# Designing a nanobody against a protocadherin-15 cadherin domain

The target is a cadherin domain of human protocadherin-15, a protein of the tip links of inner-ear hair cells.

Target sequence: TNSTYTVLVEENLPAGTTILQIEAKDVDLGANVSYRIRSPEVKHFFALHPFTGELSLLRSLDYEAFPDQEASITFLVEAFDIYGTMPPGIATVTVIVKDMNDYPPVF

The binder is a 114-residue nanobody, numbered sequentially along its chain rather than by an antibody scheme.

Starting sequence: QVQLQESGGGLVQAGGSLRLSCAASGSLSDYPLVGWYRQAPGKQREFVAISIDGYTRYAGSVKGRFTISRDNAKNTVYLQMNSLEPEDTAVYYCNVQDSYGSYWGQGTQVTVSA

The site on the target combines strand residues, including R36, E78, F80 and D81, with loops carrying P50 and F51 on one side and I82, Y83 and G84 on the other. The nanobody meets it with all three CDR loops and framework residues Y37 and F47. All structures and outcomes here are computed, and none has been checked by experiment.

## The CDR loops across the target's strands

Can T56W, in CDR2, out-bind the starting design?

Result: No, it is predicted to roughly tie. Threonine only grazes target F51, and tryptophan does the same, so the large ring seems to find little extra surface to cover. The starting design stays.

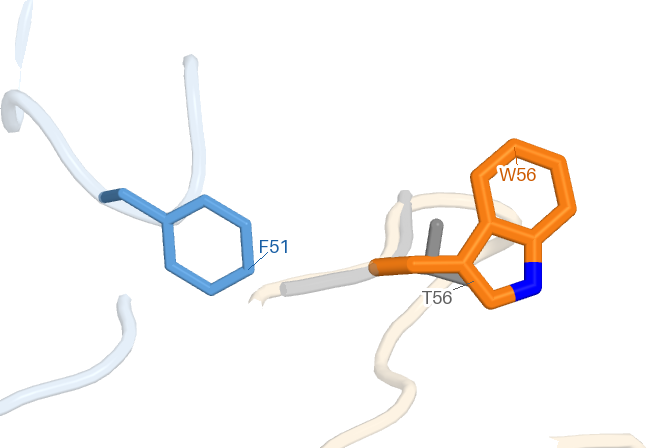
T56W beside target F51, with the old side chain in gray, the new one in orange and target residues in blue. Each close-up shows one of several predicted models, with close polar atoms joined by dashes; a bond that most other predictions lack is treated as absent in the text.

Do P32L and L33Q in CDR1, D53W in CDR2 and Q97F in CDR3 send binding up, down or leave it flat?

Result: Sharply down in the prediction, with no reliable docking. Binder P32 and L33 originally rest on target R36 and F80, binder D53 forms a salt bridge with R36, and binder Q97 hydrogen-bonds to the backbone of target D81 and I82. Losing a charge and a polar side chain could matter, but no single change can be blamed.

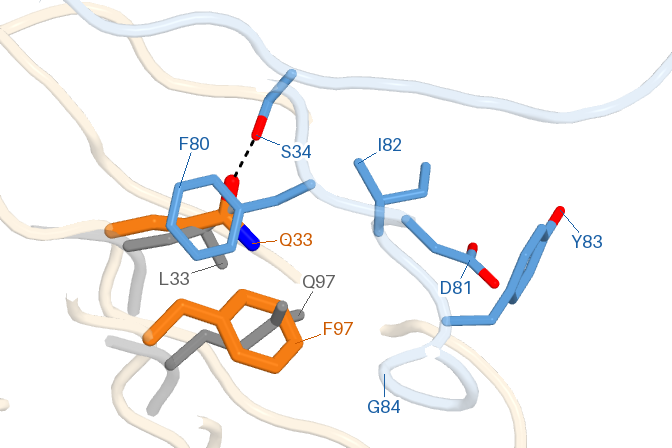
Q97F and L33Q near target F80, D81 and I82.

What is expected of I50F and I52V in CDR2 with D98T and S99Y in CDR3?

Result: Binding is likely much impaired, and the model finds no dependable placement. In the starting design, binder I50 lies against target F51 and I82, while binder I52 nestles among target S34, R36, P50, F51 and F80. Binder D98 is peripheral, and S99 hydrogen-bonds to target E78. Reshaping both loops together may spoil the fit.

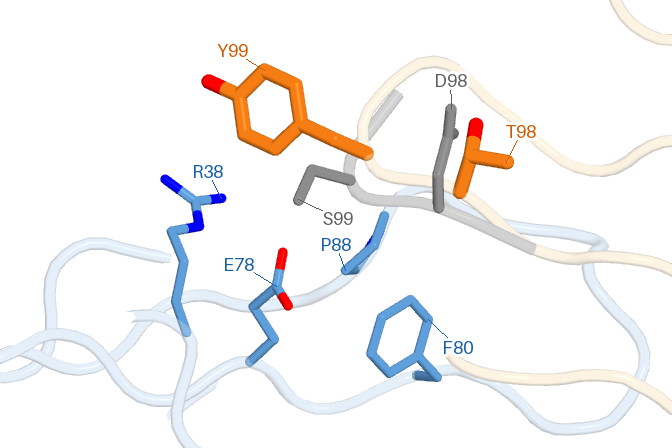
S99Y and D98T, laid onto the earlier pose, near target E78, F80 and P88.

Can I52L alone out-bind the starting design?

Result: No, it is predicted to fall short. The contacts of isoleucine, reaching from target S34 to F80, give way to an uncertain pose. Leucine is equally large and oily but branches farther from the backbone, which suggests that shape matters here.

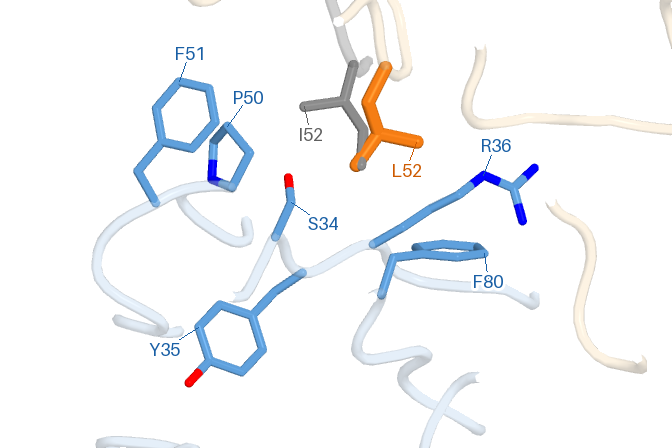
I52L among target S34, R36, P50, F51 and F80.

## CDR3 and CDR2, from target D81 to F51

Up, down or flat: how does Q97R in CDR3 affect binding?

Result: Up, by prediction. Glutamine hydrogen-bonds to the backbone of target D81 and I82. Arginine keeps the D81 bond, adds a salt bridge to that residue and lies against target G84. A long, positive side chain plausibly suits a spot offering both an acid and backbone oxygens. Binder S102 also moves its contact from target G84 to M86, and binder F47 loses its packing on target Y83. Q97R is carried forward in the new best design so far.

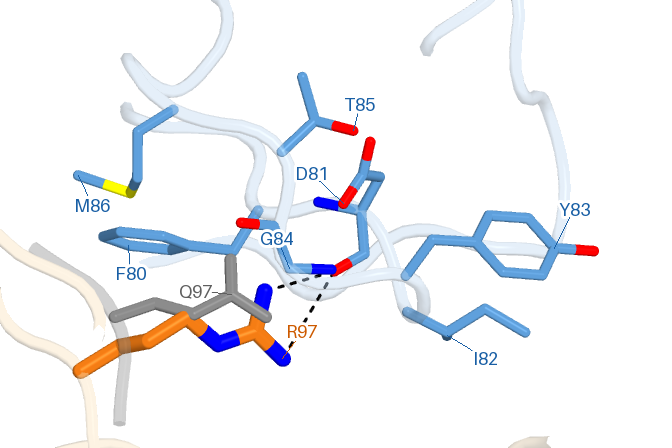
Q97R beside target D81, I82 and G84.

What is the outlook for I52P, Y55G and R57T in CDR2 with G101S in CDR3?

Result: Binding is likely far poorer than for the best design so far, and the docking is unresolved. Binder I52, Y55 and R57 all lean on target F51 beforehand, with R57 also hydrogen-bonding to the backbone of target A31. Binder G101 only brushes target M86. Proline and glycine alter the backbone's freedom while the side chains shrink, which may undo the CDR2 surface.

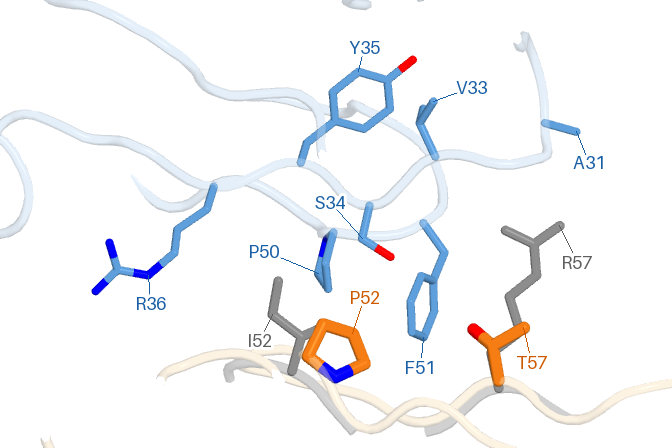
I52P and R57T, laid onto the earlier pose, near target A31, P50 and F51.

Can D53Q, Y55F, R57T and S99Q together out-bind the best design so far?

Result: No, they are predicted to fall far short, without a trustworthy pose. Binder D53 by now only skims target R36, and phenylalanine keeps the ring that binder Y55 lays on target H49, P50 and F51. The bonds from binder R57 to target A31 and binder S99 to target E78 look more vulnerable, though their roles cannot be separated.

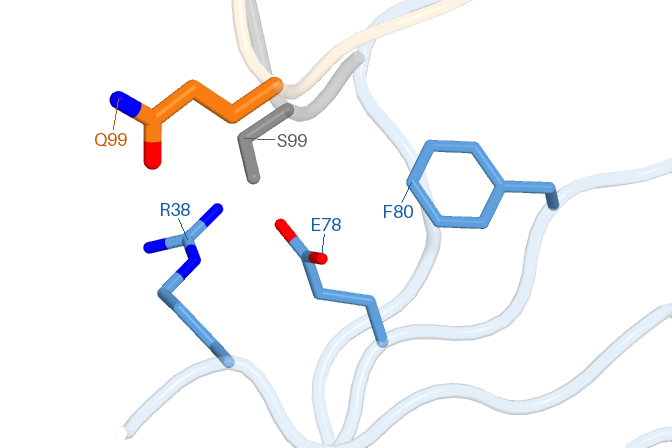
S99Q, laid onto the earlier pose, near target R38, E78 and F80.

Does S102G in CDR3 move binding up, down or not at all?

Result: Down, in the model. Serine rests against target M86, whereas glycine holds no lasting contact. Binder F47 regains target Y83, but binder I50 loses target F51 and binder R57 loses its bond to target A31. Such distant effects suggest that this small side chain helps set how the nanobody sits.

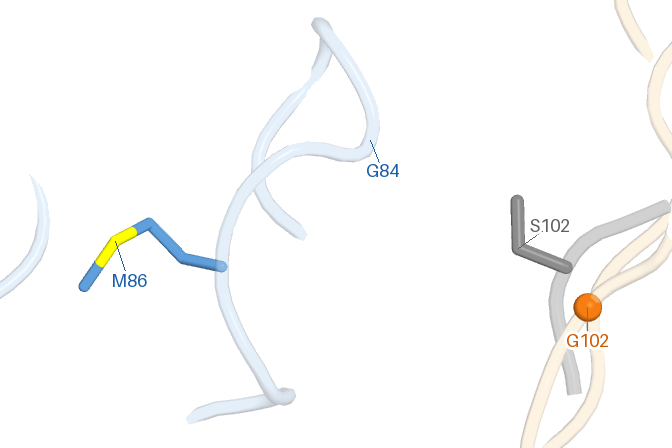
S102G beside target G84 and M86.

How are I50T and T56I in CDR2 with D98H and S99R in CDR3 expected to fare?

Result: Binding is likely much weakened, with no convincing complex. Binder T56 and D98 have only glancing contacts to lose. Threonine at 50, however, puts a polar group where isoleucine meets target F51. Arginine at 99 could in principle pair with target E78, but it may be too long to replace serine's hydrogen bond.

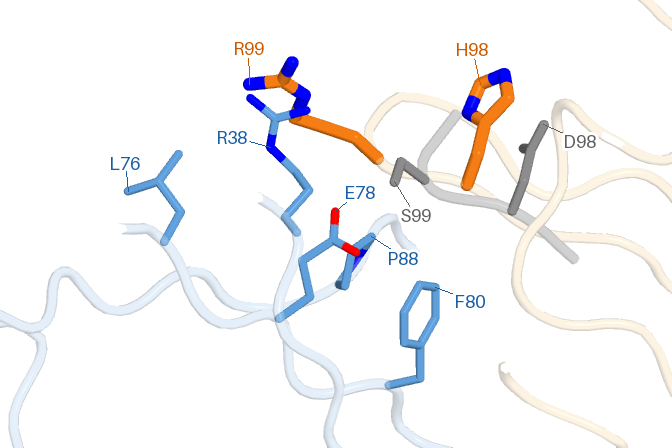
S99R and D98H near target R38, E78 and F80.

Can I52V alone out-bind the best design so far?

Result: No, it is predicted to fall well short. Isoleucine contacts target S34, R36, P50 and F51, while the valine design cannot be placed with confidence. With its neighbors unchanged, valine's missing methyl group may leave this spot underfilled.

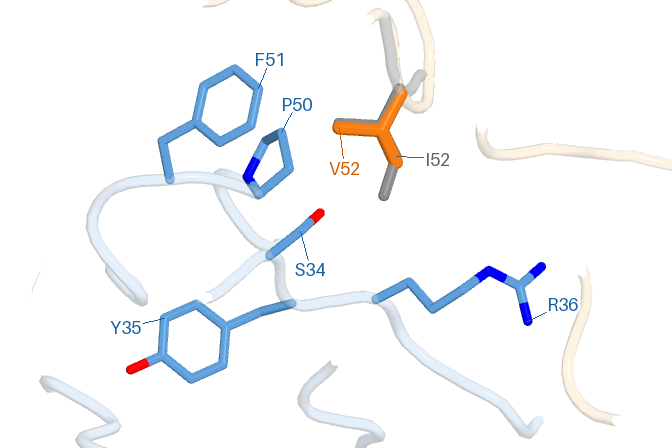
I52V among target S34, R36, P50 and F51.

Up, down or flat: what do Y55W in CDR2 and R97T, D98F and Y100I in CDR3 do to binding?

Result: Steeply down, as modelled, and no clear pose emerges. Threonine is short and uncharged, so it cannot reproduce the salt bridge from binder R97 to target D81. Tryptophan also enlarges the ring facing target P50 and F51, while binder D98 and Y100 start with only faint contacts near target M86. The blame may be shared.

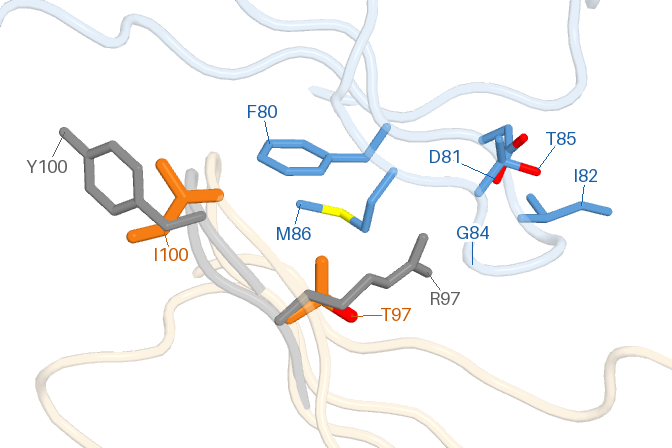
R97T and Y100I, laid onto the earlier pose, near target D81, G84 and M86.

What is expected from I50V, Y55F, R97S and S102D?

Result: Binding is likely greatly impaired, and the placement is uncertain. Binder positions 50 and 55, both against target F51, are trimmed. CDR3 loses the arginine paired with target D81 and gains an acid where serine meets target M86. Turning that loop more negative near an aspartate is a plausible cost, though it is not isolated.

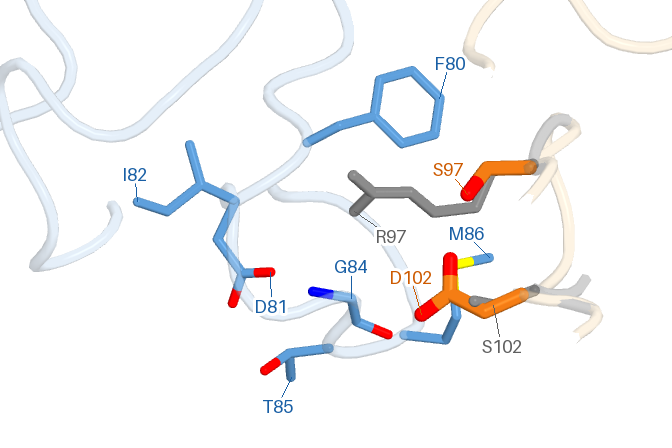
R97S and S102D, laid onto the earlier pose, near target D81, G84 and M86.

## CDR1 and its neighbors around target R36 and F80

Can P32Y in CDR1 with I52V, Y55V and R57K in CDR2 out-bind the best design so far?

Result: Yes, it is predicted to, and the nanobody shifts on the target. Proline at 32 touches only target R36, whereas tyrosine reaches F80 too. Binder V52 gives up target S34 and R36 but meets F80, and binder V55 gives up target H49. Both still cover target P50 and F51. Binder K57 keeps target F51 but not the bond to A31.

Elsewhere, binder F47 gains packing and a backbone hydrogen bond with target Y83, and binder I50 reaches target I82. Binder R97 loses its salt bridge and G84 contact but bonds to the backbone of target D81 and I82, while binder S99 releases target E78. I52V is costly alone, so its effect evidently depends on the accompanying changes. All four are carried forward.

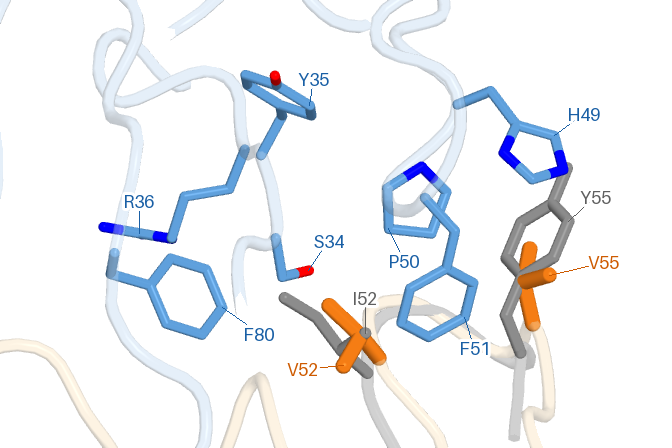
I52V and Y55V near target H49, P50, F51 and F80.

Is binding up, down or flat with Y32E, L33R, R97Q and S99G?

Result: Far down, by prediction, with no settled docking. Charged side chains replace binder Y32 and L33, which both cover the oily ring of target F80. Glutamate could pair with target R36, but nothing suggests that it compensates. Binder position 97 also loses the arginine bonded to the target backbone, while binder S99 has little contact to lose.

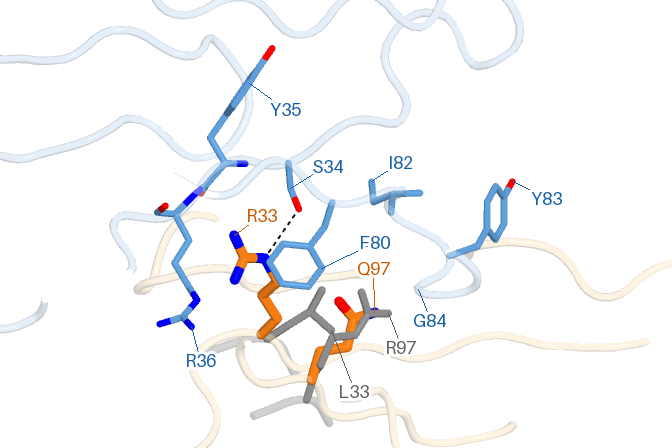
R97Q and L33R near target F80, I82 and Y83.

What is the forecast for Y32L alone?

Result: Binding is likely much poorer. Leucine still touches target R36 and F80. The binder even gains contacts: L33 against target I82, a salt bridge from D53 to target R36, and a bond from R97 to the backbone of target G84. These contacts do not explain the drop. Perhaps a flat ring fits against arginine and phenylalanine better than a branched chain does.

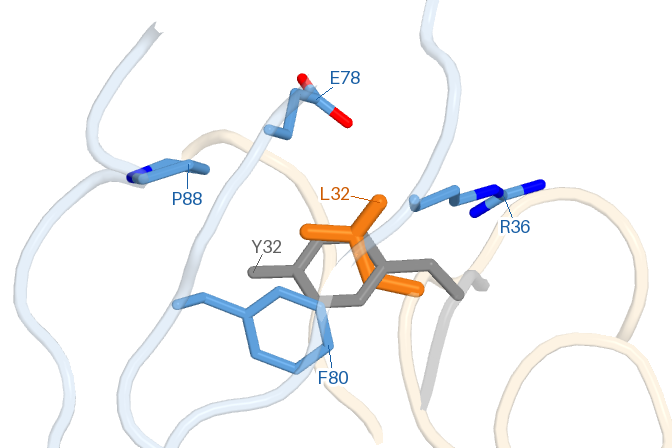
Y32L near target R36 and F80, with the old binder laid onto the new pose.

Can Y32W, I50P, D53S and V55I out-bind the best design so far?

Result: No, they are predicted to fall short. Tryptophan keeps tyrosine's contacts with target R36 and F80, and isoleucine at 55 adds target H49. Binder position 53 stays marginal. Proline at 50, though, only grazes target F51 and I82, where isoleucine sits firmly. That is the most visible loss, but tryptophan and the other changes are not tested separately.

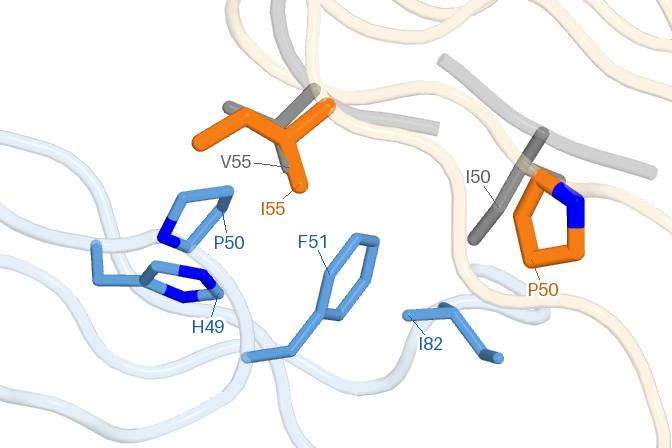
V55I and I50P near target H49, P50, F51 and I82.

Up, down or flat: how does restoring proline with Y32P affect binding?

Result: Strongly down, in the prediction. Proline keeps target R36 but loses F80. Binder V52 also loses F80, and binder F47 loses its backbone bond to target Y83. The return of the links from binder D53 to target R36 and binder S99 to target E78 does not make up for this. Tyrosine therefore matters in this background, probably by supporting the shifted pose.

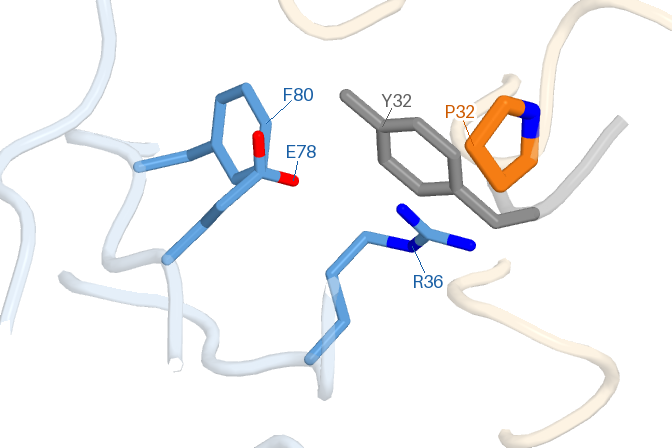
Y32P near target R36, E78 and F80.

## The interface as a whole

The best design overall carries P32Y, I52V, Y55V, R57K and Q97R. Its predicted binding is far better than the starting design's, although the modelled interface is only moderately confident.

Final sequence: QVQLQESGGGLVQAGGSLRLSCAASGSLSDYYLVGWYRQAPGKQREFVAISVDGVTKYAGSVKGRFTISRDNAKNTVYLQMNSLEPEDTAVYYCNVRDSYGSYWGQGTQVTVSA

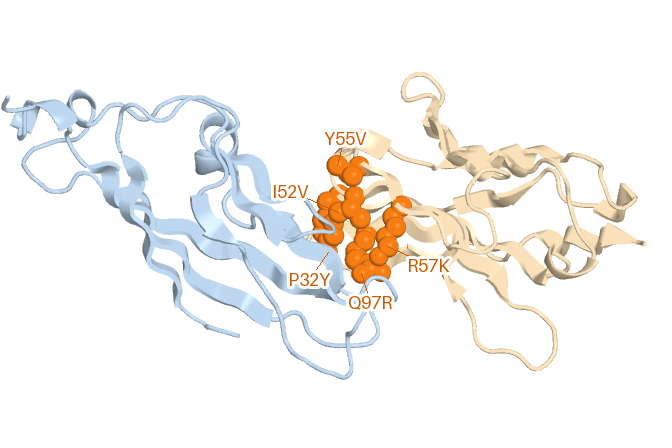
The final complex, with the target in pale blue, the binder in pale orange and side chains that differ from the start as orange spheres.

The predictions favor a binder that covers the target's exposed hydrophobic residues. Target R36 and F80 are best met by tyrosine at binder position 32, with L33 alongside. Target P50 and F51 suit the nonpolar surface of binder I50, V52 and V55, with K57 also against F51. The small valines are supported only as part of the combined change that includes Y32 and K57.

At target D81 and I82, the predictions favor arginine at binder position 97, donating hydrogen bonds to the backbone. Framework Y37 and F47 hold target I82 and Y83, and serine is preferred to glycine at binder position 102.

They disfavor leucine or proline at 32 in the final design, isolated swaps of I52, and combinations that put charges against target F80 or shorten the side chain at 97. Extra bulk at 56 brings no predicted gain. Nor is an added salt bridge enough, since designs that regain one to target R36 but lose Y32 are predicted to bind much less well.